The target is a DUF4468 domain-containing protein from Flavobacteriaceae.

Target sequence: MNKIFILFSLVSVLTFGQENYNFQIVNNQLEWQYVYETEMTKSEIEGLLKSNGIFKNLSINENLITGNIENISADYKGAGKTLMGTSFYVLNSTINGFFMFEFKDGKYRISLNGINLRTTNESSYGVISIASANAINPLSAYVIKNSKLRNVFLSNGDAKIYNHTFYTLFDFSKYQIKTTDW

Starting nanobody, numbered sequentially like the target: QVQLVESGGGSVQAGGSLRLSCAASGNSLIVYVMGWFRQGPGKEREGVASILISTGTTYYTDSVKGRFTISQDNAKNTIYLQMNSLKPEDTAMYFCAGRFVRPSPDGGLVESLYWGRGTQVTVSS

Computed backbone of the complex, before any changes:
């Protein structure tokens, strides 16, 4: 069995994704993963990835595309959250990550790994530093405890915000319809 | 221990203005988001306005946009709510709230949400 079928056999684990907002721990690493249904071909999606400056460092193979996202802002407003309802580490950072794109018969799967937060604003009072501008910390440092997703991450809206941000970022299903009607 | 102290409530006729203040105090805590909630007679508490202290980014509920302005004085750890064009529907107990962060002994950050005692705003026809 090749590596692609092993990854797709883990798709049944995604039945827990709504409870965990599509986050899981794979080989002690935090991963966000979602499967989209699509009418688009692999080639059409490649074109969208190449034409969009958000998706960087693309490596394209027959069965796999990899790349990076950089400096993505968490869309707490789009997730239906307010400033008061959003944790400090979510508000005071941008997101970097490594994605894997896999295409299969009317579907594509995005796996987002190496999710890192870059602190946007220095924050300190007196000699106590709370956050250093441009510091990079893995998202897992905020959301994993004892090798499990923290219950507070799943219940306080933070997981919902990241899930919405990533889902929206990789939802290509609507773009092709609009490009021919200008 | 964190304290949030509201002031500036009172009675005013419709069309009038009031300015609320909320001062935050407490040892070893850093406030990052402050805001105002209100609870009218027979109603649930609702968010009104909030501000991200580090950037000044604001949020307003739809019913107060264009009439209310939240602002800050970082030197005093104080926020203000300027309430203009007041309506009888704005009658409520107004609560200050703040999200605070502190260093944890294990090197992480701990966040807490604190509430003030509230200040009454009454808008008469």
């Amino acid at each position: 069995m090749n590596k692609i079928f092993i990854l797709f056999s883990l798709v049944s684990v995604l039945t827990f994704g709504q409870e965990n907002y599509n986050f899981q721990i794979v080989n002690n690493q935090l991963e966000w993963q979602y499967v989209y249904e699509t009418e688009m071909t692999k080639s059409e999606i490649e074109g969208l990835l190449k034409s969009n400056g958000i998706f960087k460092n693309l490596s394209i193979n027959e069965n796999l595309i990899t790349g990076n996202i950089e400096n993505i802002s968490a869309d707490y407003k789009g997730a239906g959250k307010t400033l008061m309802g959003t944790s400090f580490y979510v508000l005071n950072s941008t997101i970097n990550g490594f994605f894997m794109f896999e295409f299969k018969d009317g579907k594509y799967r995005i796996s987002l790994n190496g999710i890192n937060l870059r602190t946007t604003n220095e924050s300190s009072y007196g000699v106590i530093s709370i956050a250093s501008a441009n510091a990079i910390n893995p998202l897992s440092a905020y959301v994993i405890k004892n090798s499990k997703l923290r219950n507070v991450f799943l219940s306080n809206g933070d997981a919902k915000i990241y899930n919405h941000t990533f889902y929206t970022l990789f939802d290509f299903s609507k773009y092709q319809i609009k490009t021919t009607d200008w | 221990q964190v304290q949030l102290v509201e002031s500036g409530g009172g009675s005013v006729q419709a069309g009038g203005s009031l300015r609320l203040s909320c001062a935050a105090s407490g040892n070893s805590l850093i406030v990052y988001v402050m805001g105002w909630f209100r609870q009218g007679p027979g109603k649930e508490r609702e968010g009104v306005a909030s501000i991200l202290i580090s950037t000044g980014t604001t949020y307003y509920t739809d019913s107060v946009k264009g009439r209310f302005t939240i602002s800050q004085d970082n030197a005093k750890n104080t926020i203000y709510l300027q309430m203009n064009s007041l309506k009888p529907e704005d009658t409520a107990m107004y609560f200050c709230a703040g999200r605070f962060v502190r260093p944890s002994p294990d090197g992480g950050l701990v966040e807490s949400l604190y509430w003030g005692r509230g200040t009454q705003v009454t808008v008469s026809s």

Every structure here, and every gain, loss or lack of change in binding, was computed rather than measured.

The first variant changed the nanobody's Pro103 to Ile and Leu113 to Phe, both in CDR3, and predicted binding was reduced. Pro103 had rested against the target's Ile128 and Ile130, while Leu113 had grazed its Met84. The variant could not be placed reliably on the target, and either the loss of proline's rigidity or the added aromatic bulk could have been responsible.

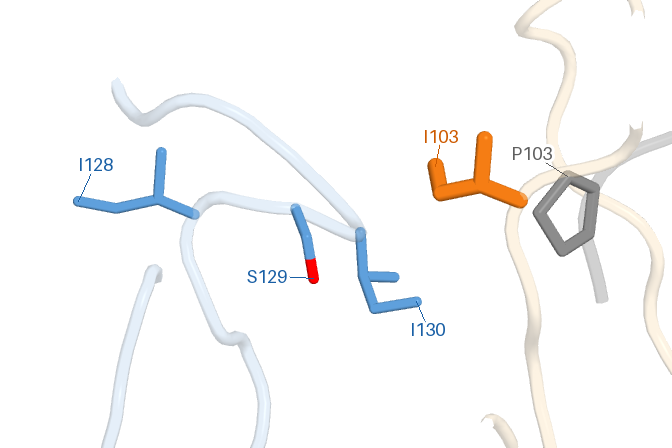
Pro103 to Ile near target Ile128, Ser129 and Ile130, with the old side chain gray, the new one orange and target residues blue. In every panel, a dashed line is a polar contact in that particular model; the description keeps to bonds found in a majority of the models.

Mutating Leu29 to Ser in CDR1 raised predicted affinity, and this variant became the baseline. The leucine had made no consistent contact with the target, and the serine only brushed the target's Tyr125. So faint a contact hardly explains the gain, though a small polar residue may have let the loop settle more comfortably.

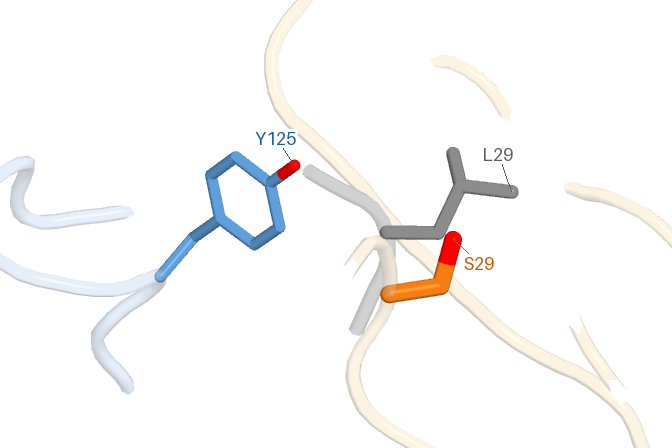
Leu29 to Ser, shown with target Tyr125.

With Arg102 to Leu in CDR3, the nanobody was far less likely to bind, by the model. The arginine had only skimmed the target's Ile130, so little direct contact was at stake, yet no dependable binding arrangement emerged. Its charge or length may have mattered to the loop itself.

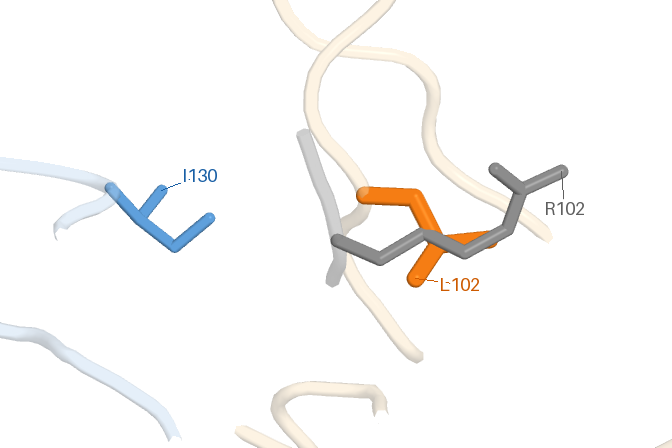
Arg102 to Leu, shown with target Ile130.

Glu111 to Leu, also in CDR3, was predicted to destabilize the complex severely. The glutamate had lain against the target's Ser87 and Phe88 and hydrogen-bonded to the Phe88 backbone. A leucine side chain cannot accept a hydrogen bond, which probably helps explain why the model no longer found a convincing complex.

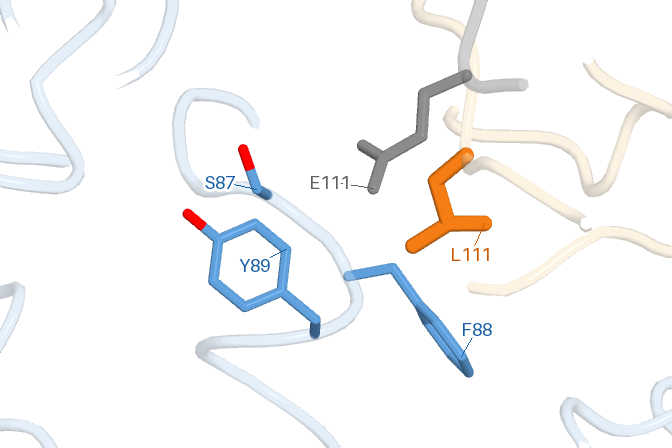
Glu111 to Leu beside target Ser87, Phe88 and Tyr89.

The next variant paired Ser50 to Tyr in CDR2 with Ala97 to Gly in CDR3, and predicted affinity fell sharply. Ser50 had been just within reach of the target's Leu83 and Met84, and Ala97 had sat against Met84. The nanobody's position became uncertain. A rigid aromatic ring might have crowded this target loop, or glycine might have removed useful support beneath it.

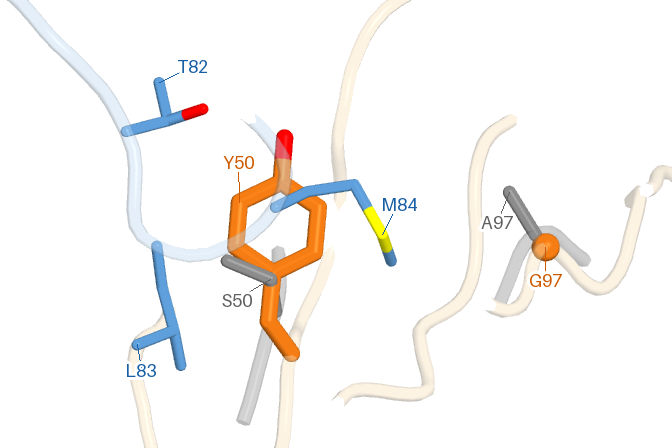
Ser50 to Tyr and Ala97 to Gly around target Thr82, Leu83 and Met84.

Ile51 to Pro in CDR2 greatly reduced predicted binding. The isoleucine had made only glancing contact with the target's Leu83, but the variant had no trustworthy placement. Proline lacks a backbone NH and restricts backbone angles, so it may have distorted the strand carrying the nanobody's Leu52, which did contact Leu83.

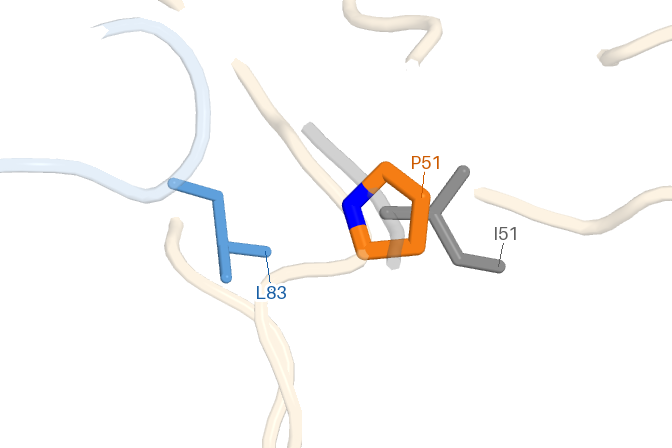
Ile51 to Pro near target Leu83, with the variant laid onto the baseline's pose.

Combining Tyr32 to Phe in CDR1 with Leu109 to Gly in CDR3 made binding less likely, by the model. In the baseline, Tyr32 hydrogen-bonded to the backbone of the target's Thr86 and Phe88 and lay against Ser87, Phe88 and Leu91. Phenylalanine, lacking the hydroxyl, stayed against Phe88 and Leu91 but lost the hydrogen bonds and the Ser87 contact. Glycine also gave up Leu109's contact with Phe88, so either mutation could account for the decline.

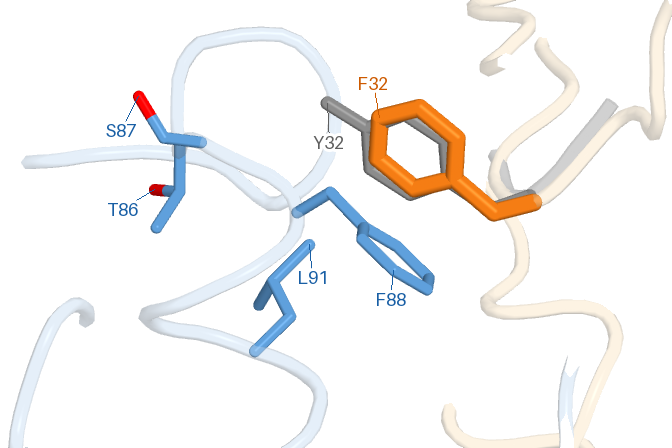
Tyr32 to Phe among target Thr86, Ser87, Phe88 and Leu91.

Predicted affinity dropped steeply when Ser28 to Ile in CDR1 was joined by Leu52 to Val in CDR2. The backbone of Ser28 had hydrogen-bonded to the target's Tyr125, and Leu52 had leaned on its Leu83. No reliable complex was modelled. Isoleucine may have disfavored the loop shape behind that hydrogen bond, while the shorter valine may have fallen short of Leu83.

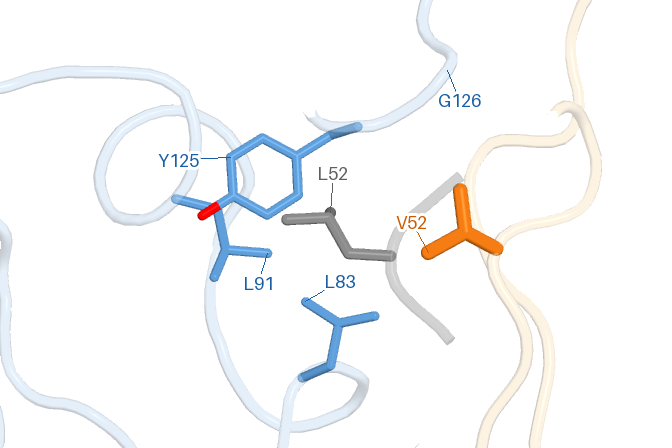
Leu52 to Val, shown with target Leu83, Leu91, Tyr125 and Gly126.

Val101 to Arg together with Arg102 to Lys was predicted to destabilize the complex greatly. Val101 in CDR3 had nestled against the target's Phe88 and Ile130, with Arg102 at the fringe of Ile130, and the variant found no settled position. A long, charged side chain on that hydrophobic patch was a plausible culprit, although the lysine could also have contributed.

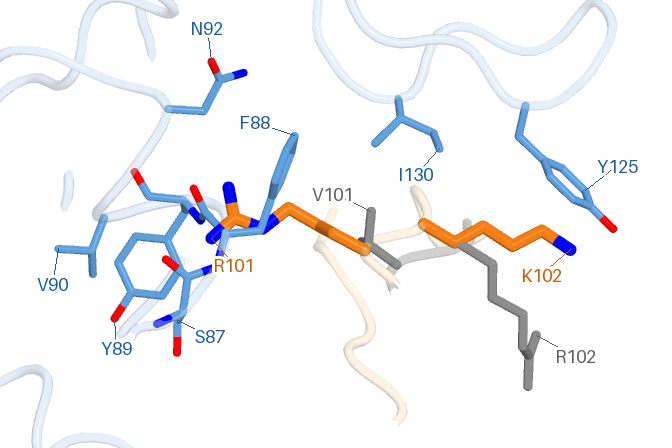
Val101 to Arg and Arg102 to Lys near target Phe88, Tyr125 and Ile130, with the variant laid onto the baseline's pose.

Changing Gly35 to Leu at the end of CDR1 left the nanobody much less likely to bind, by the model, and its placement was unresolved. The glycine had been only lightly in contact with the target's Met84. Having no side chain, it probably left room for that methionine or for neighboring nanobody residues, room that leucine would have filled.

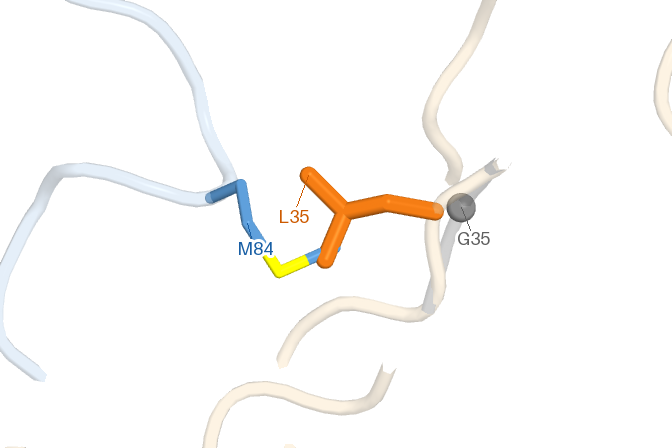
Gly35 to Leu near target Met84, with the variant laid onto the baseline's pose.

Ser28 to Gly combined with Ser50 to Met improved predicted binding, and both mutations joined Ser29 in the baseline. Gly28 kept the backbone hydrogen bond to the target's Tyr125 and may have eased the turn in CDR1. Where Ser50 had scarcely reached the target's Leu83 and Met84, the flexible, nonpolar methionine fitted against both and extended to Thr82. This variant alone could not show which mutation mattered.

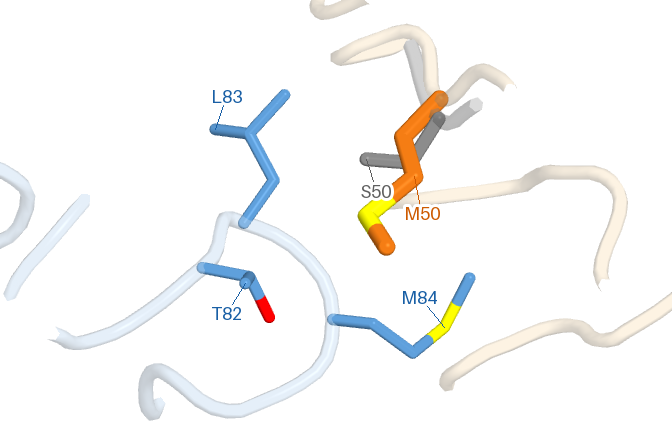
Ser50 to Met beside target Thr82, Leu83 and Met84.

Pro103 to Leu in CDR3 was predicted to stabilize the complex, and it too was carried into the baseline. Proline had contacted the target's Ile128 and Ile130, whereas leucine retained just Ile130. The nanobody's Ile30 also lost contact with target Ser124, as did its Leu109 with target Ile130, so the contacts did not explain the gain. Proline was evidently dispensable here, which suggested that the first variant had suffered from isoleucine's particular shape or from Phe113.

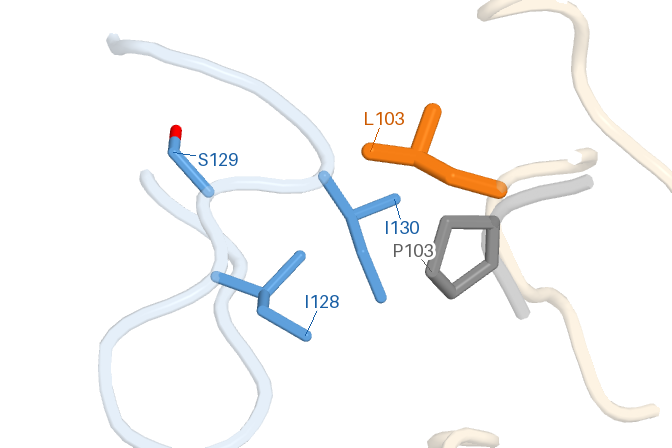
Pro103 to Leu near target Ile128, Ser129 and Ile130.

For Tyr32 to Trp, predicted affinity fell a long way. The tyrosine had fitted its ring against the target's Ser87, Phe88 and Leu91 while hydrogen-bonding to the Thr86 and Phe88 backbone. With tryptophan, no credible arrangement remained. The larger ring system, which lacks the hydroxyl, probably could neither fit the space nor reproduce those bonds.

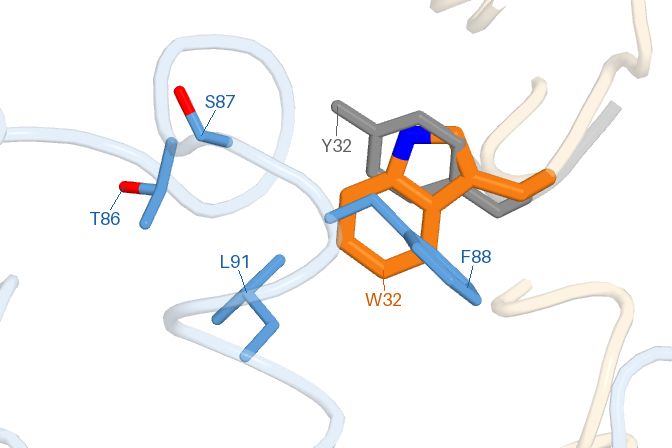
Tyr32 to Trp among target Thr86, Ser87, Phe88 and Leu91.

Glu111 to Asp with Leu113 to Met left predicted binding essentially unchanged, and the baseline was kept. The shorter aspartate no longer lay against the target's Phe88, but preserved the hydrogen bond to its backbone and the contact with Ser87. Methionine met the target's Met84 as Leu113 had, and the nanobody's Arg99 gained a hydrogen bond to the target's Thr86 backbone. Set beside the earlier leucine mutation, this suggested that the carboxylate at position 111 mattered more than its reach.

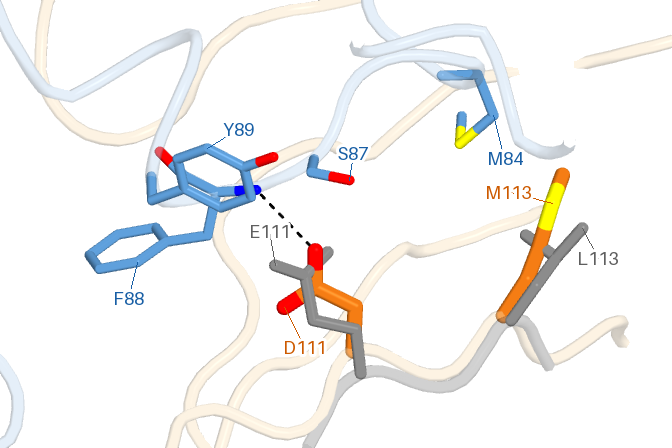
Glu111 to Asp and Leu113 to Met, shown with target Met84, Ser87, Phe88 and Tyr89.

Val33 to Pro in CDR1 caused a large reduction in predicted binding. Valine had provided a hydrophobic surface for the target's Leu83 and Met84, and the variant could not be positioned with any certainty. Proline is also nonpolar, so the likelier problem was its effect on the backbone immediately next to the nanobody's Tyr32.

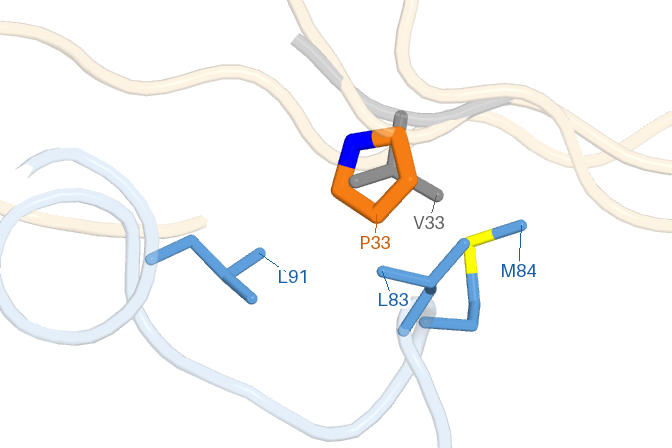
Val33 to Pro near target Leu83, Met84 and Leu91, with the variant laid onto the baseline's pose.

A variant carrying Gly28 to Leu and Leu52 to Val was far less likely to bind, by the model. Gly28 had supplied the backbone hydrogen bond to the target's Tyr125, and Leu52 had covered its Leu83, but the new complex was poorly defined. As in the earlier pairing, a bulky residue at position 28 arrived together with Val52, so their effects could not be separated.

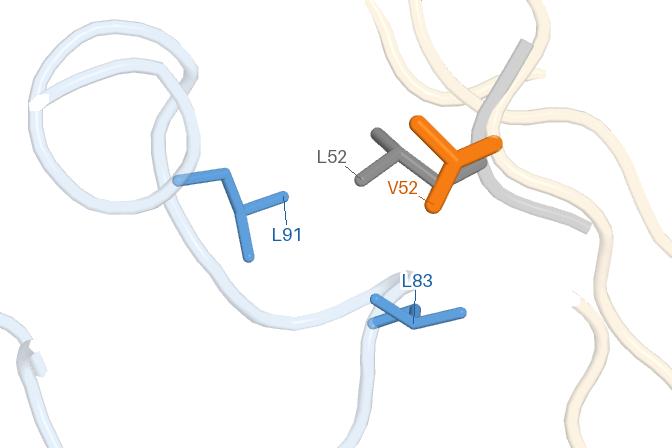
Leu52 to Val near target Leu83 and Leu91, with the variant laid onto the baseline's pose.

Reverting Met50 to Ser alongside Glu111 to Asp made no appreciable difference to predicted affinity, and neither mutation was adopted. Serine lost the contact with the target's Thr82 and again only grazed Leu83 and Met84. Aspartate held the Ser87 contact and the hydrogen bond to the target's Phe88 backbone, though it no longer nestled against that residue. Met50 therefore seemed less important than its contacts implied, hinting that Gly28 had contributed to their joint gain, although no variant tested either alone.

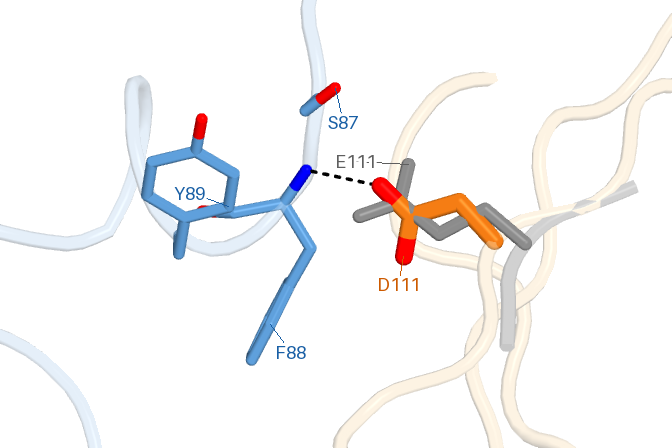
Glu111 to Asp beside target Ser87, Phe88 and Tyr89.

The best design overall carried Ser28 to Gly, Leu29 to Ser, Ser50 to Met and Pro103 to Leu. Its predicted binding was greatly improved over the starting nanobody's, and its interface was modelled with confidence.

Final sequence: QVQLVESGGGSVQAGGSLRLSCAASGNGSIVYVMGWFRQGPGKEREGVAMILISTGTTYYTDSVKGRFTISQDNAKNTIYLQMNSLKPEDTAMYFCAGRFVRLSPDGGLVESLYWGRGTQVTVSS

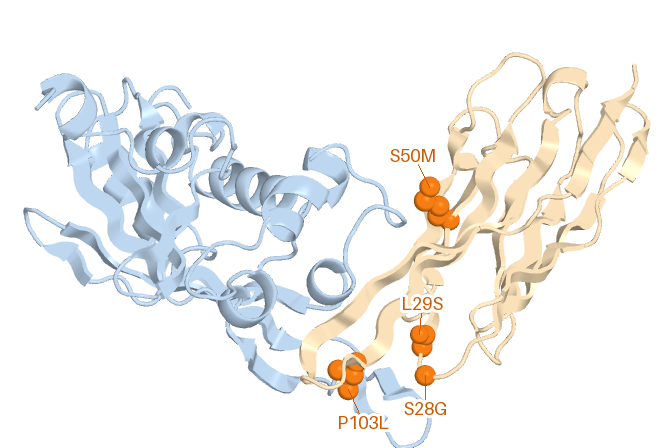
The final complex, with the target pale blue, the nanobody pale orange and the side chains that differ from the start as orange spheres.

For this target, the predictions favored a close, largely nonpolar fit around its Leu83 and Met84. The nanobody provided this through Val33, Phe37, Leu52, Ala97 and Leu113, with Arg99 hydrogen-bonding to the Met84 backbone. Gly35 appeared to preserve necessary space, and position 50 accepted either methionine or serine.

Around the target's Thr86 and Phe88, they favored hydrogen-bonding partners for the backbone: tyrosine at nanobody position 32 and an acidic residue at 111. The hydrophobic surface of target Phe88 and Ile130 was met by the nanobody's aliphatic Ile30, Val101, Leu103 and Leu109. Near target Tyr125, small CDR1 residues were preferred, with serine at 29 and the backbones of Gly26 and Gly28 making the hydrogen bonds.

The predictions argued against proline at nanobody positions 33 and 51, tryptophan at 32, and leucine at 35, 102 or 111. Bulk at 28 with valine at 52, tyrosine at 50 with glycine at 97, and arginine at 101 with lysine at 102 were strongly disfavored as pairs. Phenylalanine at 32 with glycine at 109, and isoleucine at 103 with phenylalanine at 113, were disfavored less severely. Overall, the model favored keeping the polar anchors and the loops' room to fit over simply adding hydrophobic bulk.